Interviewer: The target is a DUF6916 domain-containing protein from Aliidongia. How does a nanobody grip a site where greasy strands lie among loops carrying charges and exposed backbone?

Target sequence: MDQPPMDQQITADDFSPLVGRAFAPVGREERLTLVSVERGRVPPRATLRQPFVLFFQGSQDRLLPEGIYRFEVDGGRSFEFHVMPILTPPGAPQDYQAVFN

Starting nanobody, numbered sequentially rather than by an antibody scheme: QVQLVESGGGLVQAGGSLRLSCAASGSVSGIYLMGWYRQAPGKQRELVAAITGGGQTFYADSVKGRFTISRDNAKNTVYLQMNSLKPGDTAVYYCNLIQKINGEFYFYWGQGTQVTVSS

In silico complex, binder last:
Amino acid sequence: MDQPPMDQQITADDFSPLVGRAFAPVGREERLTLVSVERGRVPPRATLRQPFVLFFQGSQDRLLPEGIYRFEVDGGRSFEFHVMPILTPPGAPQDYQAVFN
Amino acid sequence: QVQLVESGGGLVQAGGSLRLSCAASGSVSGIYLMGWYRQAPGKQRELVAAITGGGQTFYADSVKGRFTISRDNAKNTVYLQMNSLKPGDTAVYYCNLIQKINGEFYFYWGQGTQVTVSS
Repeated sequence: MDQPPMDQQITADDFSPLVGRAFAPVGREERLTLVSVERGRVPPRATLRQPFVLFFQGSQDRLLPEGIYRFEVDGGRSFEFHVMPILTPPGAPQDYQAVFN
Repeated sequence: QVQLVESGGGLVQAGGSLRLSCAASGSVSGIYLMGWYRQAPGKQRELVAAITGGGQTFYADSVKGRFTISRDNAKNTVYLQMNSLKPGDTAVYYCNLIQKINGEFYFYWGQGTQVTVSS
């Protein structure tokens, strides 16, 4: 009898109210602002939970390297997930993404 | 619709190497991200490696320096070269593809291929 993995209990709805909020990786000074929550679609008859992507922006002055971090958000809730800095045009805020499959 | 087929799994001794392949077929335009996840029994599925449509690569800390993801754009195929394998790498490896079409994201998974690393 399978138990759901911990990350399957986290959904896009946990993050939607946090758009515009700063996510602070524990032990680091970088700050990522949640810009959008993009829900994915799956093929008909798929059995997987609805996936989503988080998009963040941060300063180009201080790049957060790719990795798994524990992020704290104002008011004490925290999340652990992998982030990826993505190629960003010069002069724009640094883009990041986190994929929840 | 997109279909993903993994291959290349198997049994290998610790320290050995394997190369996984994932071929995407069907309506494969708009590839945003392709990658590999793995799941050992009783554990959460975790990201192993990913490659964007533009070729930028990402790796879990546990595999950096040992695994290499690459992509053949002409074949819509992604590869995972796994070197210096450890018993802790034992898992079912799943291919994942994310399409972005007209601002919408579509997620696809393969059926998985078993990798078993014996000590």

Designer: It must cover nonpolar surface while finding partners for the polar groups it buries. Every structure and outcome here is computed, and none is measured.

Interviewer: What does Y32N, in CDR1, do to complex formation?

Designer: Binding is predicted to be disfavoured. Y32 packs against target F55 and Q97 and hydrogen-bonds to the latter. Asparagine leaves no reliable pose, perhaps because it offers polarity without a ring.

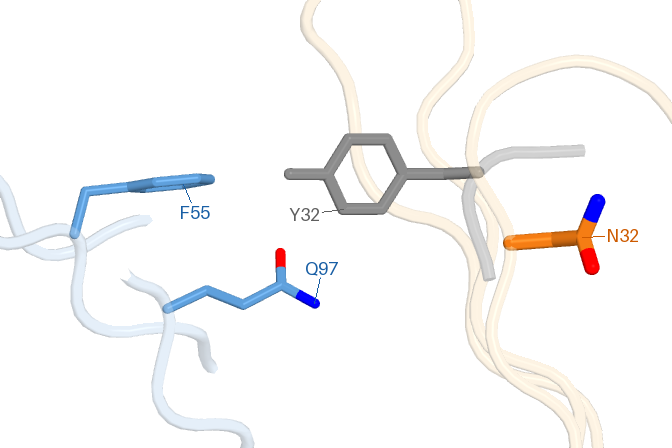
Y32N beside target F55 and Q97, with the old side chain gray, the new one orange and target residues blue. These views use one predicted model apiece and draw its polar contacts as dashes; the description keeps to bonds found in a majority of the models.

Interviewer: Would F58W+Y59P+N96L make a stronger or weaker binder?

Designer: Weaker, as modelled, with uncertain docking. In CDR2, F58 lies against target E66, M84 and P85, and Y59's backbone hydrogen-bonds to that glutamate. CDR3's N96 bonds to target N101. Proline lacks a backbone NH and leucine a polar tip, but the blame cannot be divided.

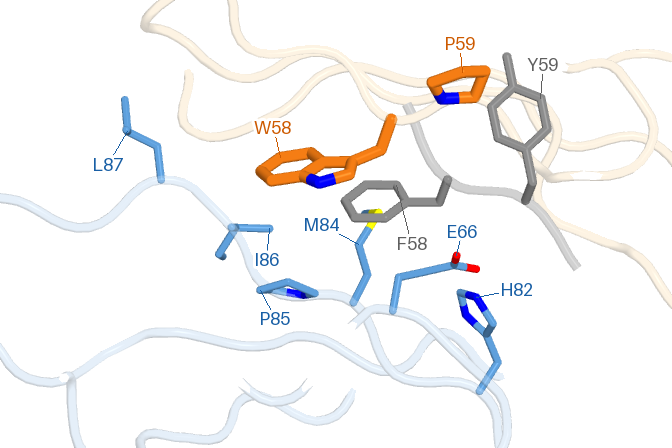
F58W and Y59P near target E66, M84 and P85.

Interviewer: True or false: Q56S+T57I binds about as well as the running best?

Designer: False; it is predicted to bind worse, with no dependable placement. CDR2's Q56 hydrogen-bonds to the backbone of target P85 and L87 and packs on I86, while binder T57 only grazes target E66. Serine may be too short, though neither edit is isolated here.

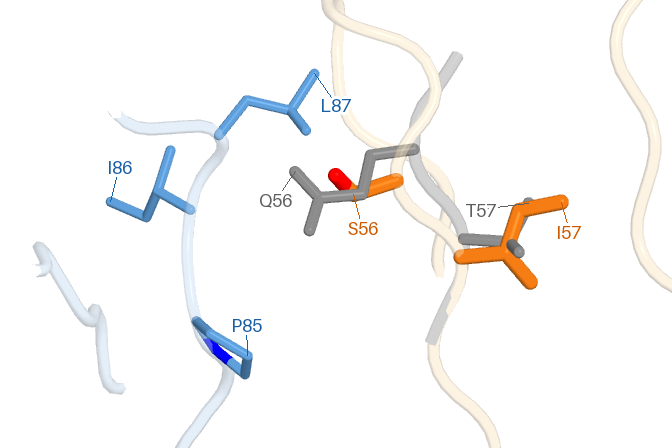
Q56S and T57I near target P85, I86 and L87.

Interviewer: How does F58E+Y108K affect complex formation?

Designer: It is predicted to hinder it, leaving the pose unresolved. Glutamate would replace a ring with a negative charge beside target E66, and CDR3's Y108 would lose the ring resting on target P43. Either could hurt.

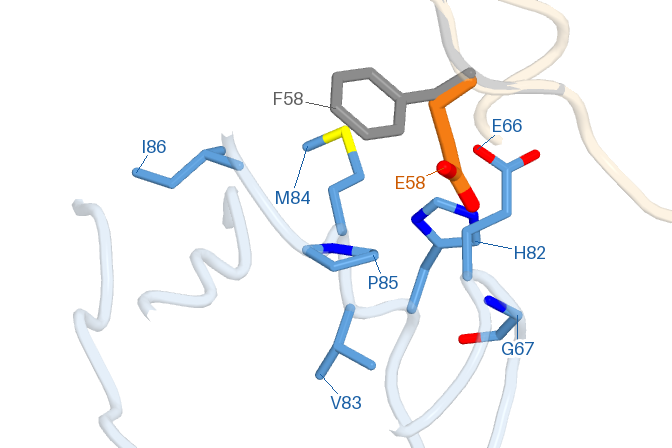
F58E overlaid on the earlier pose, near target E66, M84 and P85.

Interviewer: Is Y106Q stronger or weaker?

Designer: Weaker in prediction, without a convincing pose. Y106, in CDR3, packs on target R41. Aromatic faces suit arginine's flat, charged end, and glutamine is probably a poor substitute.

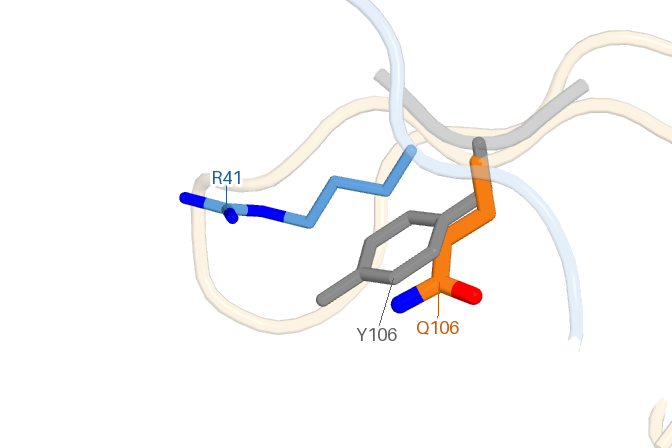
Y106Q overlaid on the earlier pose, beside target R41.

Interviewer: Suppose I claim that Y108K alone matches the running best.

Designer: False; computed binding is worse, and docking is unreliable. This edit therefore hurts even without F58E. A flexible, charged lysine presumably covers target P43 less well than tyrosine.

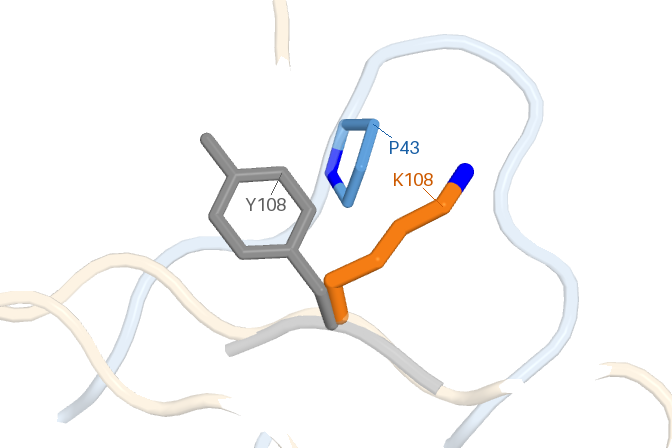
Y108K overlaid on the earlier pose, beside target P43.

Interviewer: What is the forecast for the complex with F58W+F107V?

Designer: Its formation is predicted to be less favourable, and no clear pose emerges. CDR3's F107 nestles against target G40, P51, F52 and N101, and pairs backbone to backbone with R41. Valine may underfill that space, or tryptophan may crowd target M84 and P85.

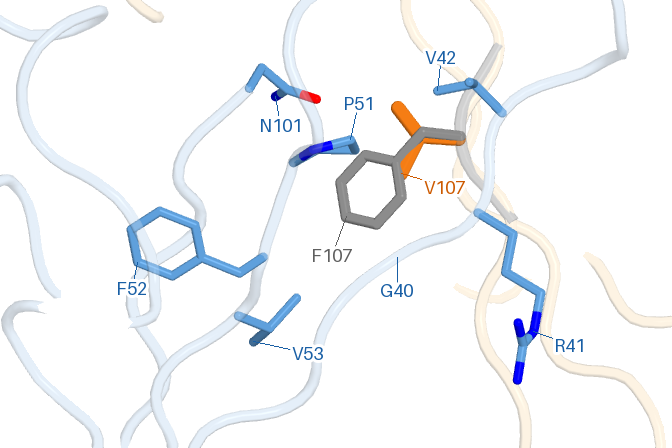
F107V overlaid on the earlier pose, among target G40, P51, F52 and N101.

Interviewer: Does Y106F+F107V+Y108H strengthen or weaken binding?

Designer: It weakens predicted binding, with no trustworthy arrangement. These neighbours cover the target loop from G40 to P43. Both designs containing F107V lose, which casts suspicion on it without isolating it.

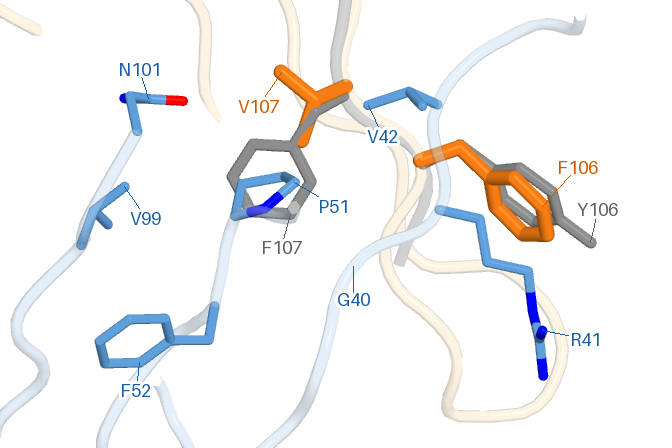
F107V and Y106F overlaid on the earlier pose, near target R41, P51 and F52.

Interviewer: Q56G and the running best bind about equally. True or false?

Designer: False; the variant is expected to bind worse, and its position is uncertain. Glycine removes the amide that reaches the backbone of target P85 and L87. Together with the serine design, this suggests that reach matters.

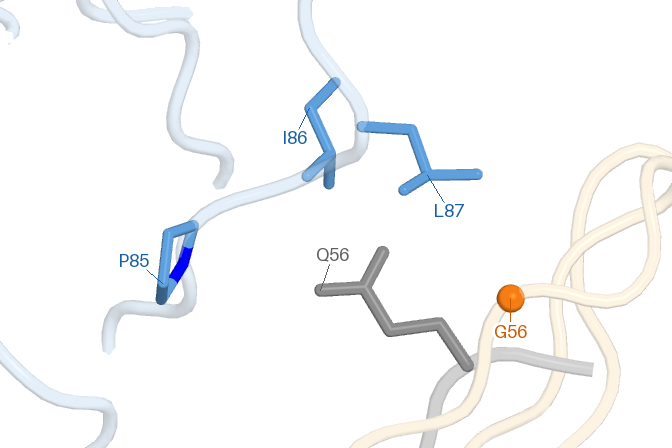
Q56G near target P85, I86 and L87.

Interviewer: What does F105L, in CDR3, mean for complex formation?

Designer: It is predicted to be favoured, so this becomes the running best. Phenylalanine packs on target E38 and F55; leucine packs on E38 and V53, keeping the backbone bond to R41. A branched side chain may fit this strand surface better. Elsewhere, binder F58 gains contact with target I86, while framework K64 loses its salt bridge to target E66.

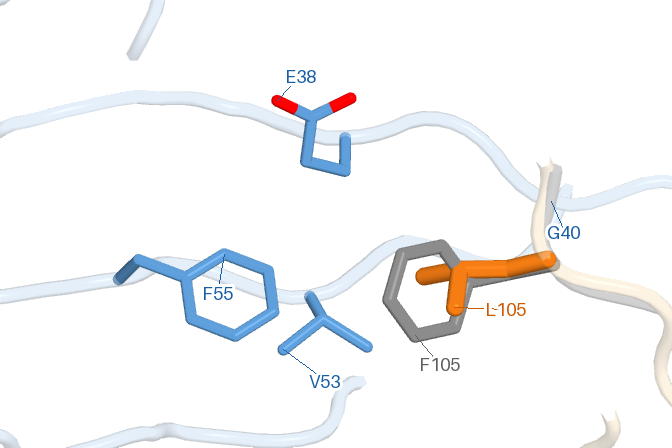
F105L among target E38, V53 and F55.

Interviewer: On that background, is F107D stronger or weaker?

Designer: Far weaker, by prediction, with no settled pose. Aspartate puts a short, charged group where a ring meets target G40, P51 and N101. Lost packing and the cost of burying charge are likely reasons.

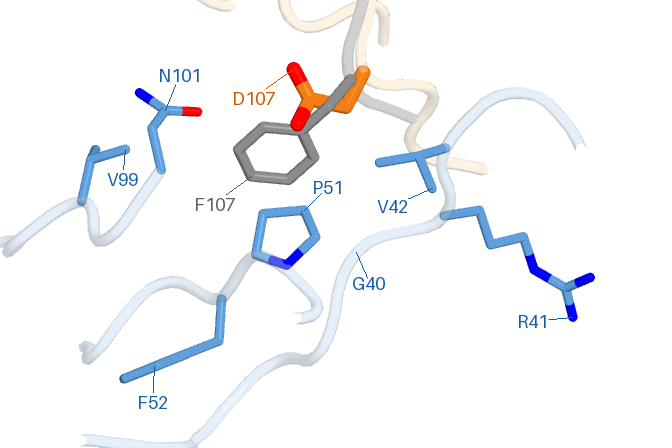
F107D overlaid on the earlier pose, near target G40, P51 and N101.

Interviewer: True or false: I101V+E104L+Y106W, all in CDR3, leaves binding about equal?

Designer: False; it is predicted to bind far better and becomes the running best. W106 covers target V42 as well as R41, and binder F107 gains contact with target V99. L104 gives up glutamate's salt bridge and only brushes target R41, while binder position 101 makes no lasting contact either way. The broader ring is a plausible cause, but the edits share the credit.

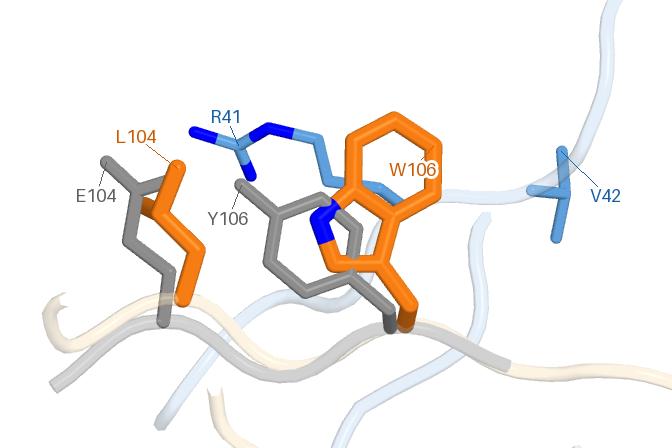
Y106W and E104L beside target R41 and V42.

Interviewer: How does complex formation respond to F58I+Y59G+F107Y?

Designer: It is predicted to be strongly disfavoured, and the docking becomes doubtful. Isoleucine removes the ring against target E66, M84, P85 and I86. Glycine may loosen the backbone that bonds to target E66, and tyrosine adds a hydroxyl near target P51 and V99. Any could contribute.

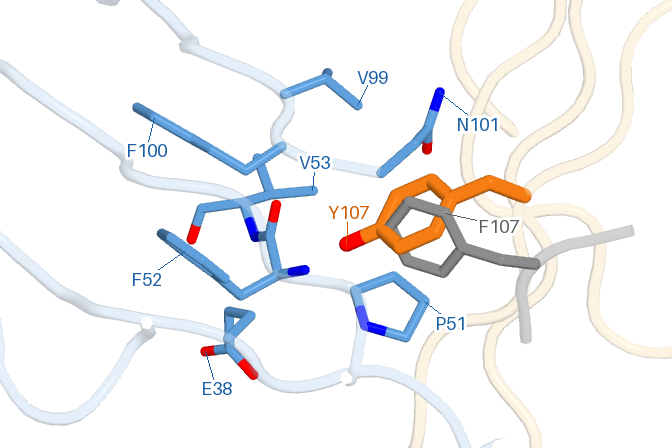
F107Y near target P51, V99 and N101.

Interviewer: And T57I by itself, stronger or weaker?

Designer: Weaker, in the prediction. Threonine's glancing contact with target E66 disappears, as does binder Y59's backbone bond to it. Isoleucine may subtly shift CDR2.

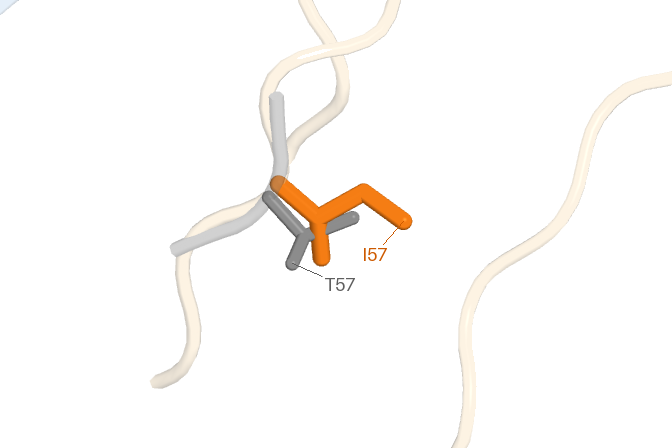
T57I, with no target residue close enough to be drawn.

Interviewer: My claim is that L33H, in CDR1, ties with the running best.

Designer: False; predicted binding is far worse. Both side chains only skim target M84, Q97 and V99. Binder F107 loses contact with target V99, while L105 picks up packing on target E38. These contacts hardly explain so large a drop, though histidine may be too polar for the spot.

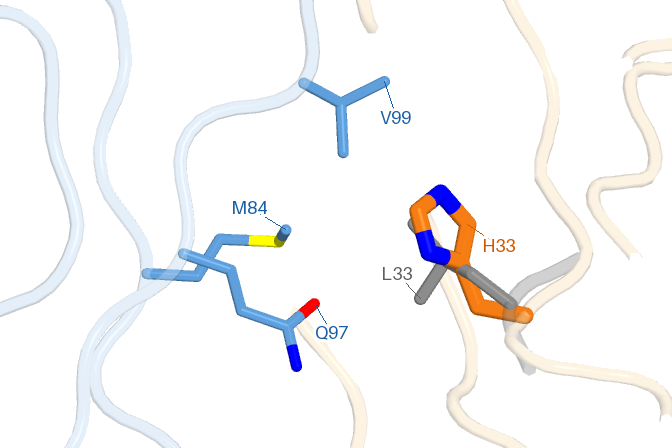
L33H near target M84, Q97 and V99.

Interviewer: What happens to complex formation with Y32H+K100R?

Designer: It is predicted to be favoured, and both edits are kept. H32 no longer packs on target Q97 but retains the hydrogen bond to it and the packing on F55, which fits a ring being useful here. In CDR3, K100 has no persistent contact, whereas R100 forms a salt bridge with target E38. That may drive the gain, though it is not isolated.

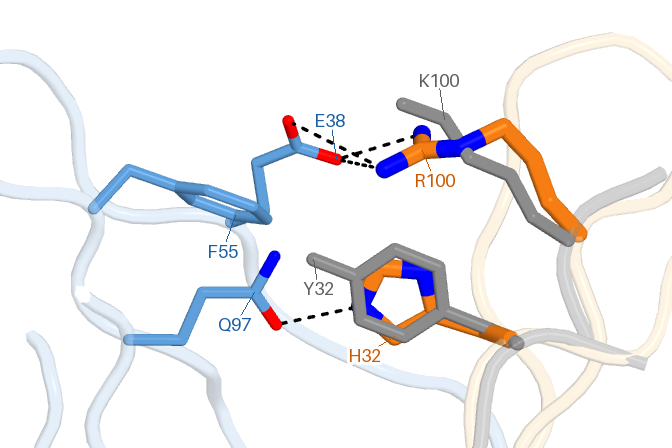
Y32H and K100R near target E38, F55 and Q97.

Interviewer: Which design is best overall?

Designer: The one carrying Y32H+K100R+I101V+E104L+F105L+Y106W. It is predicted to bind far better than the start, with a confidently modelled interface.

Its sequence: QVQLVESGGGLVQAGGSLRLSCAASGSVSGIHLMGWYRQAPGKQRELVAAITGGGQTFYADSVKGRFTISRDNAKNTVYLQMNSLKPGDTAVYYCNLIQRVNGLLWFYWGQGTQVTVSS

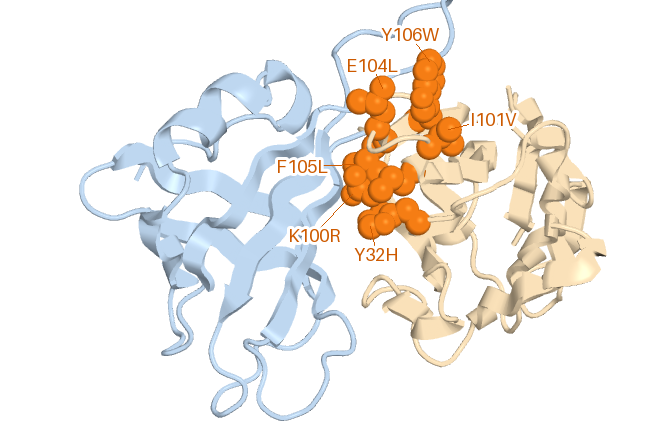
The final complex, with the target pale blue, the binder pale orange and the changed side chains as orange spheres.

Interviewer: So what does this target want from a binder?

Designer: The predictions favour a largely nonpolar CDR3 paired with the backbone of target R41: leucine at 105 against target V53, phenylalanine at 107 against P51 and F52, and tyrosine at 108 against P43. With support from combined edits only, they also favour tryptophan at 106 over target R41 and V42, arginine at 100 facing E38, and phenylalanine at 58 against M84 and P85.

Polar groups fare well with specific partners: a hydrogen-bonding ring at binder 32 for target F55 and Q97, glutamine at 56 for the backbone of P85 and L87, and binder Y37 and N96 for target N101. The starting salt bridges from binder K64 and E104 appear dispensable.

The predictions argue against charge at binder 107 or 108, against losing the ring at 32 or 106, and against shortening Q56. They also favour keeping binder L33 and T57, which seem to matter despite scarcely meeting the target.